# Minibinder design against RNA polymerase from Bacilli

Target sequence: MKIAFKELRKTPFEVKASVKNLKKTYKIQLKLANLQEMFSEDVSDKVDQEVEKTEEEQLKEEIAKNQRNITKTEKAMEGLDSVTEYVVDMLKLKESEADKLEELSQEEVMAIAQRLNMRLMGMTEAEIEETLAESDDDEGLE

Starting binder: RRFRVDRRGRVYFVVYRRGGRRPLLAFRVSSSPGLDLDERLSFLAEVYEESPDYELREVSREEFLRAARAL

Here is the predicted structure of the unmutated complex.
Amino acid sequence: MKIAFKELRKTPFEVKASVKNLKKTYKIQLKLANLQEMFSEDVSDKVDQEVEKTEEEQLKEEIAKNQRNITKTEKAMEGLDSVTEYVVDMLKLKESEADKLEELSQEEVMAIAQRLNMRLMGMTEAEIEETLAESDDDEGLE
Amino acid sequence: RRFRVDRRGRVYFVVYRRGGRRPLLAFRVSSSPGLDLDERLSFLAEVYEESPDYELREVSREEFLRAARAL
């Protein structure tokens, strides 16, 4: 299939809808879900709302909280690295194109990976655009 | 096989954290040249069956659109 990412280059990329590429595409979904969850931070910040604690318990909790934050950041970086590698591999990016990808924001890289995902799962460009638009009229454009 | 495939061969999904209600991903699966729908669905199901953190829910088209637009 052909897919365009003008932020990386002017011409469309050719991506083969092979079993190998499809398996990679489904596996990266777990990383995308994790990243989406992490960027929506509401879930992780409620753990510490209550407790009557000794000074020792408070210090241990603070250390554990700092460790969780470090681990969360490391997982986010690992996830983003995995998504970046997925995009480079799927589009067969040249070094200059991969450099442009590395200059994009996390949100932009995720958007590229999600569009790749949707296209390989059988969505057309028109269907992707329709899905992302705020519209009630969604009558099978294909 | 247990999926609600519409007349055009489409199945809609939203991904949640297990026990959660906030959409994390939304996508449609359909047949395309090279791989049929059953193969695509089988690979997809395998990925999420192995996940302890995330679950895949088959949803209506309306639910899919609502979730995708909230992302």

All structures and binding effects here were computed, not measured, and may be mistaken.

## 1. R40->S

The binder edit R40->S ranked far better than the starting design and became the baseline. In the first helix, arginine had reached target L22 and M121, with hydrogen bonds to Y26 and the L120 backbone. Serine touched only Y26 and hydrogen-bonded to it. A small polar group may fit beside this ring more easily than a long charged one.

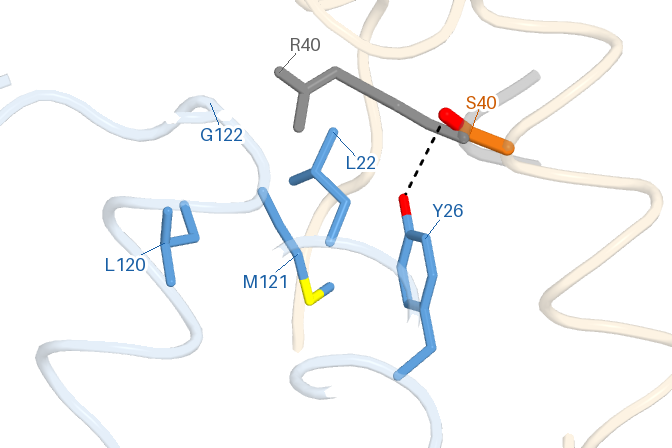
R40->S near target L22, Y26, L120 and M121, with the old side chain gray, the new one orange and target residues blue. In every panel, a dashed line is a polar contact in that particular model; the text goes by what most predictions agree on, which may be fewer bonds.

## 2. R28->I

R28->I was disfavored by the calculation and was dropped. On the binder's second strand, isoleucine kept arginine's contact with target M123 but gave up the salt bridge to E127 and the hydrogen bond to the G122 backbone. Losing those polar links with nothing in return probably accounted for the decline.

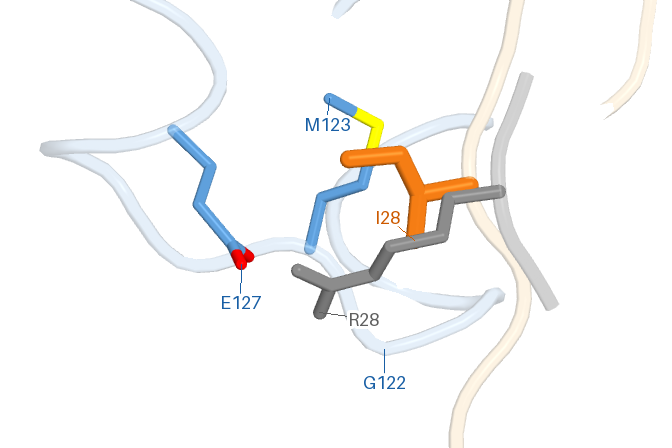
R28->I beside target G122, M123 and E127.

## 3. L35->Q

Predicted affinity was lower with L35->Q, so the baseline stood. Leucine in this binder loop had rested against target V19 and L22, whereas glutamine reached only L22. A polar amide was likely a poor partner for that hydrophobic patch.

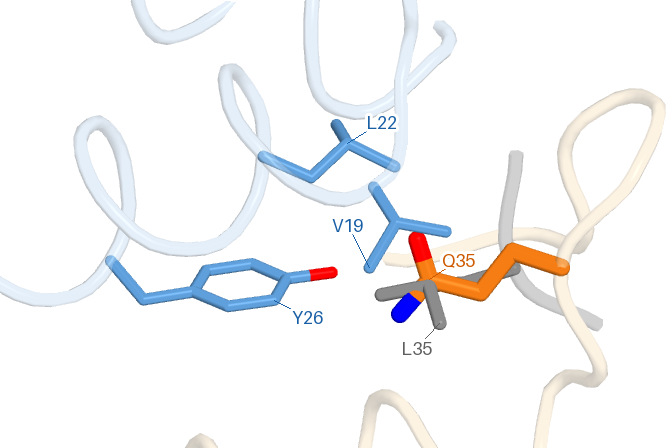
L35->Q near target V19, L22 and Y26.

## 4. L65->Q + R69->G

The mutant L65->Q + R69->G ranked worse and was set aside. Both edits lay in the binder's second helix. Glutamine lost leucine's contact with target T131, while glycine removed a salt bridge to E134 and a hydrogen bond to the T131 backbone. Either loss could have mattered, as could glycine's tendency to loosen helices.

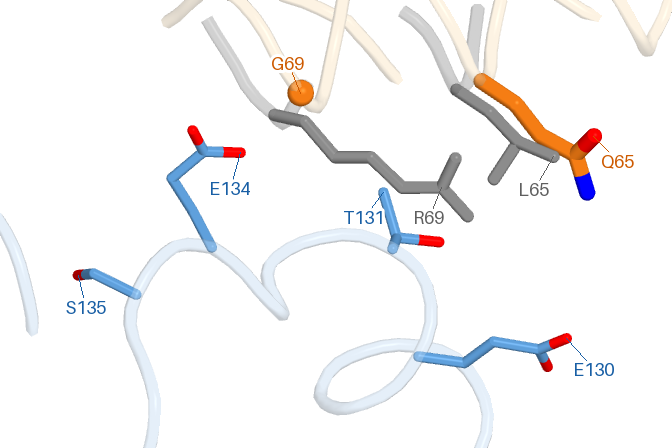
L65->Q + R69->G near target E130, T131, E134 and S135.

## 5. L24->Q + S30->L + L65->D

L24->Q + S30->L + L65->D was strongly disfavored and was discarded. The mutant could not be placed reliably on the target, leaving its contacts unknown. Previously, binder L24 had lain against target A33, Q36 and E37, S30 had grazed M121 and G122, and L65 had met T131. No single edit could be blamed.

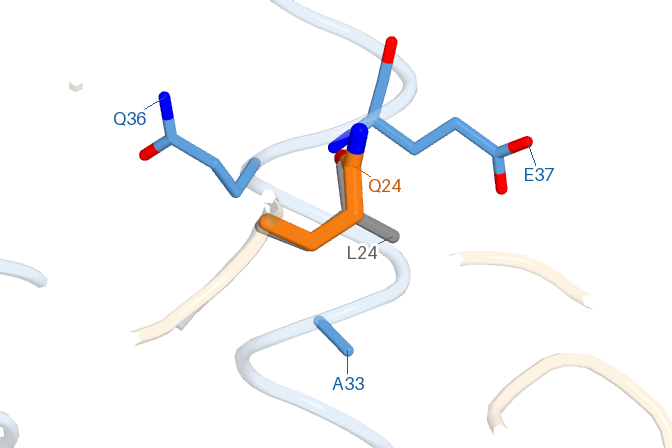
L24->Q near target A33, Q36 and E37, with the mutant laid onto the baseline's pose.

## 6. F43->M

With F43->M, the design ranked worse, and phenylalanine stayed. Its ring, on the binder's first helix, had spanned target K23, Y26 and K27; methionine retained only Y26. The broad aromatic face seemed better at covering the tyrosine and the nonpolar stems of the lysines.

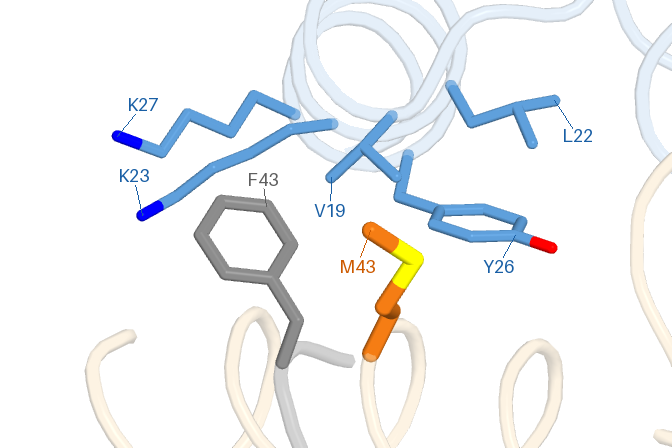
F43->M beside target K23, Y26 and K27.

## 7. L44->F

L44->F lowered predicted affinity and was not kept. Both side chains met target Y26 from the first helix, but the mutant lost the hydrogen bond from binder S40 to Y26, along with contacts from L35 to target L22 and V47 to target K27. The larger ring may have displaced its neighbors, outweighing new contacts at binder R69.

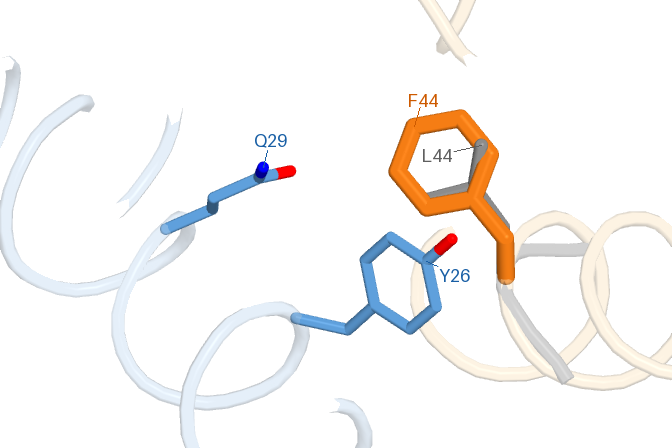
L44->F beside target Y26 and Q29.

## 8. F27->E + R69->Y

The calculation strongly disfavored F27->E + R69->Y, leaving the baseline unchanged. Glutamate on the second strand still touched target Q29 and M121, but put a charge where an aromatic ring had been. Tyrosine lost arginine's links to target T131, E134 and S135. Burying a charge was a plausible cost, though neither edit was tested alone.

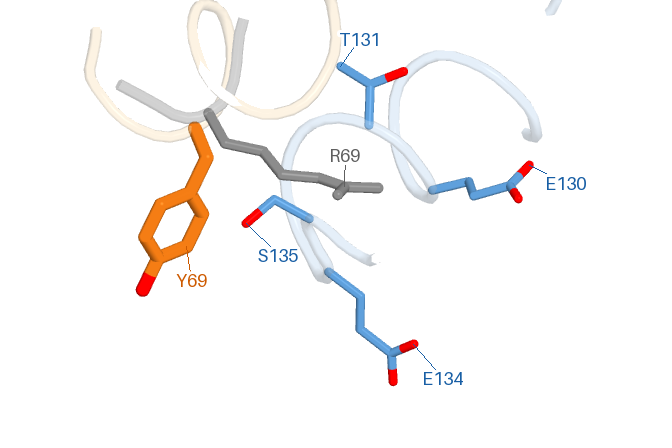
R69->Y near target E130, T131, E134 and S135.

## 9. V15->L + F43->L

V15->L + F43->L ranked far worse and was dropped. Position 15, on the binder's first strand, only brushed target A33 with either side chain. Leucine at 43 kept target K23 and Y26 but lost K27, and binder S40 lost its hydrogen bond to Y26. This fitted a preference for phenylalanine at 43, although V15->L may have contributed.

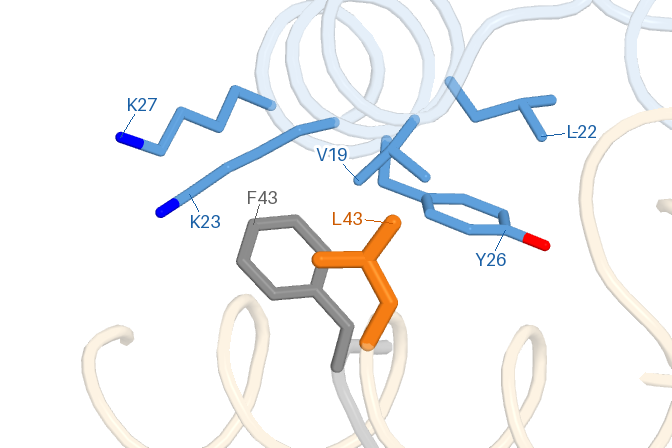
F43->L beside target K23, Y26 and K27.

## 10. V29->A

V29->A left predicted affinity about the same, and valine was retained. This second-strand residue had only skimmed target Y26 and M121, and alanine still skimmed M121. Binder F27 and Y54 gained contacts with target N117 and L30, respectively, without a clear benefit.

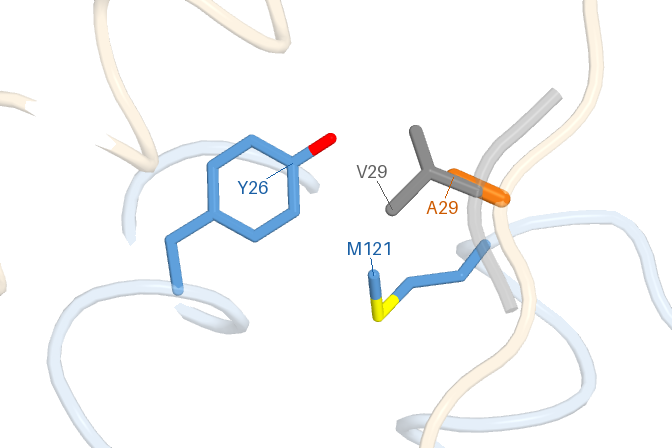
V29->A near target Y26 and M121.

## 11. Y54->F + R61->F

Y54->F + R61->F was disfavored and was not adopted. On the binder's third strand, phenylalanine preserved the contacts with target A33 and N34 but lacked tyrosine's hydrogen bonds to N34 and E37. Position 61, in the second helix, lost only a faint contact with target E130. The missing hydroxyl was the likelier cause, though it was not isolated.

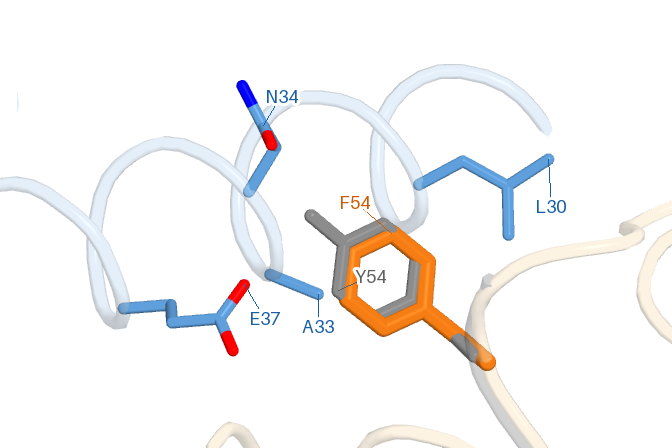
Y54->F beside target A33, N34 and E37.

## 12. R22->S + S51->F

Predicted affinity was much lower for R22->S + S51->F, so neither loop edit was kept. Serine at binder position 22 lost arginine's contact with target S40. Phenylalanine at 51 met target L30, as serine had. The binder's own S40 also lost its hydrogen bond to target Y26.

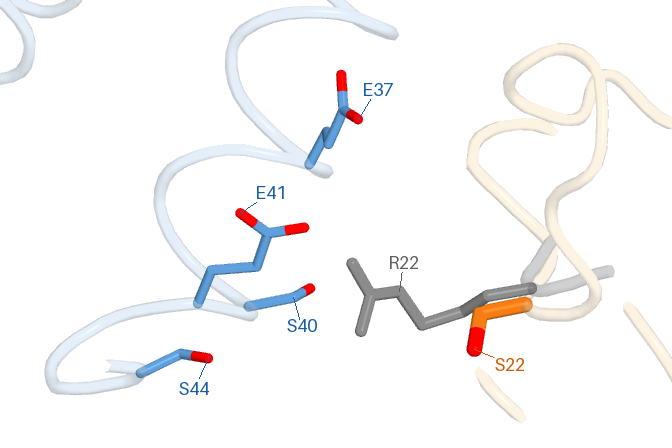
R22->S near target E37, S40, E41 and S44.

## 13. S51->F

S51->F alone also ranked far worse and was discarded, so this edit was enough for a large decline. Contact with target L30 persisted, but binder L24 and L71 lost target Q36, and the hydrogen bond from binder S40 to Y26 vanished again. The bulky ring probably shifted how the binder sat along the target helix.

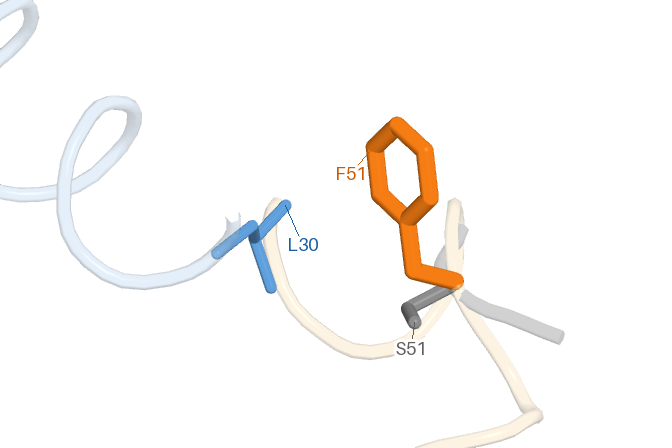
S51->F beside target L30.

## 14. G34->A

The calculation favored G34->A, which entered the baseline. Glycine in this binder loop had formed a backbone hydrogen bond with target A17; alanine instead nestled against S18 and V19. The added methyl may have extended the hydrophobic contact beside binder L35 while stiffening the loop.

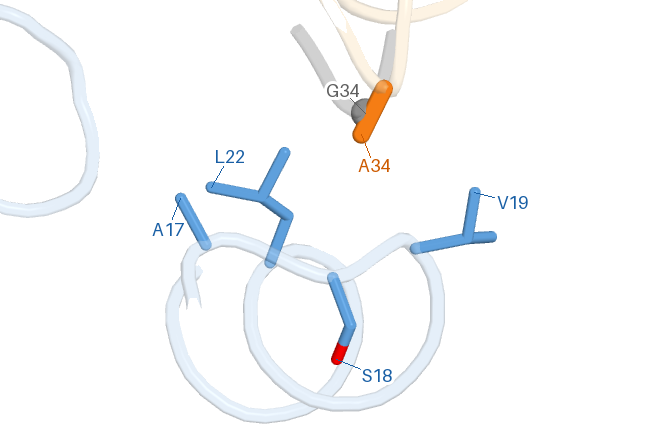
G34->A near target A17, S18, V19 and L22.

## 15. R28->S + S30->A + F64->M

R28->S + S30->A + F64->M ranked better, and all three edits were carried forward. Serine at 28 surrendered arginine's bonds to target G122 and E127, but binder R10 gained a hydrogen bond to the G122 backbone and contact with E127, compensation not seen with R28->I. Alanine in the loop at 30 formed a backbone hydrogen bond with target M121. Methionine in the second helix kept target T131 but lost M123. The credit could not be divided among the edits.

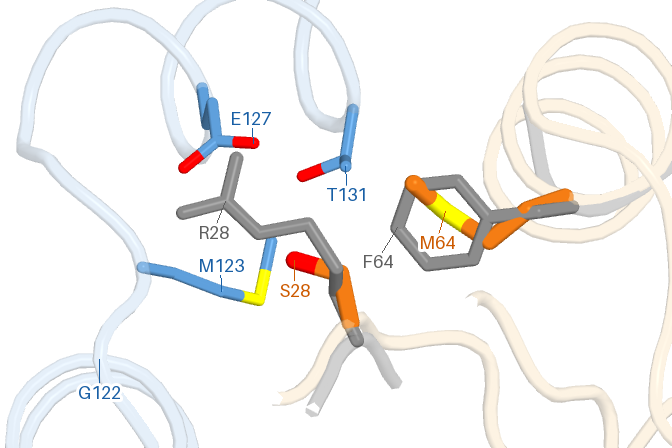
R28->S + F64->M near target G122, M123, E127 and T131.

## 16. L35->M + L71->I

Predicted affinity was higher with L35->M + L71->I, and this mutant became the baseline. Methionine, unlike the earlier glutamine, preserved hydrophobic contact with both target V19 and L22. At the binder's C terminus, isoleucine settled against target Q36, which leucine had only grazed. Either edit could have supplied the gain.

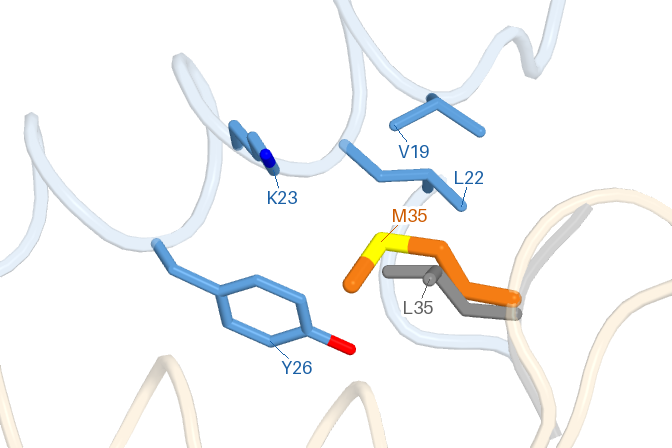
L35->M near target V19, L22, K23 and Y26.

## 17. S28->E + S40->H

S28->E + S40->H ranked worse and was not kept. Glutamate brought a negative charge close to target E127, and binder R10 lost its G122 hydrogen bond and its close fit against E127, although R8 gained a salt bridge there. Histidine kept the hydrogen bond to target Y26 and added contact with L22. Charge repulsion was a plausible cause, but so was extra bulk at 40.

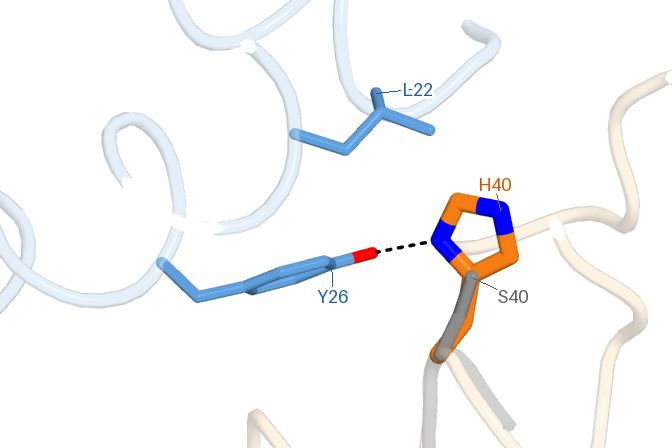
S40->H beside target L22 and Y26.

## The resulting design

The best design, mutant 16, ranked far better than the start and had a confidently predicted interface. It carried R28->S + S30->A + G34->A + L35->M + R40->S + F64->M + L71->I.

Final binder: RRFRVDRRGRVYFVVYRRGGRRPLLAFSVASSPAMDLDESLSFLAEVYEESPDYELREVSREEMLRAARAI

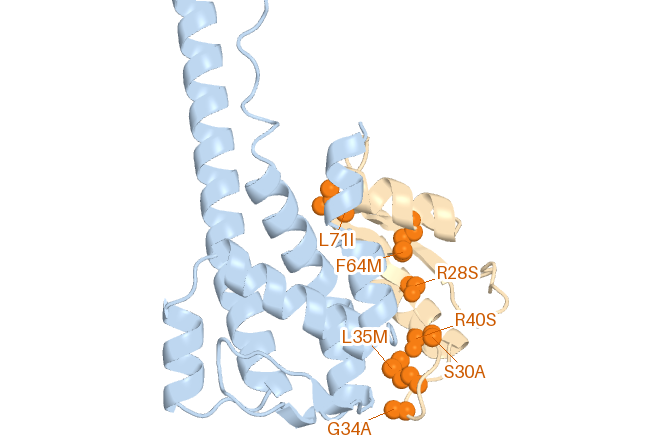
The whole final complex, with the target pale blue, the binder pale orange and side chains that differ from the start as orange spheres.

## What the predictions favored

The interface centered on the target helix running from V19 to E37. Around target Y26, the predictions favored a small hydrogen-bonding serine at binder position 40, phenylalanine at 43 and leucine at 44. Target V19 and L22 suited a hydrophobic leucine or methionine at 35, with alanine at 34 alongside. Binder V47 and Y48, never varied, covered target L30 together with S51.

Evidence elsewhere came mostly from combined edits. It supported keeping binder L24 near target Q36, the F27 ring against target Q29 and M121, and the Y54 hydroxyl toward target N34 and E37. Target G122 and E127 appeared to want an arginine partner, supplied by binder R28 or, with serine there, by R10. Nonpolar residues at 64 and 65 covered target T131.

The calculation disfavored phenylalanine at 44 and especially at 51, glutamine at 35, isoleucine at 28 and loss of the ring at 43. Less certainly, it argued against acidic residues at 27 and 28 and polar ones at 24 and 65.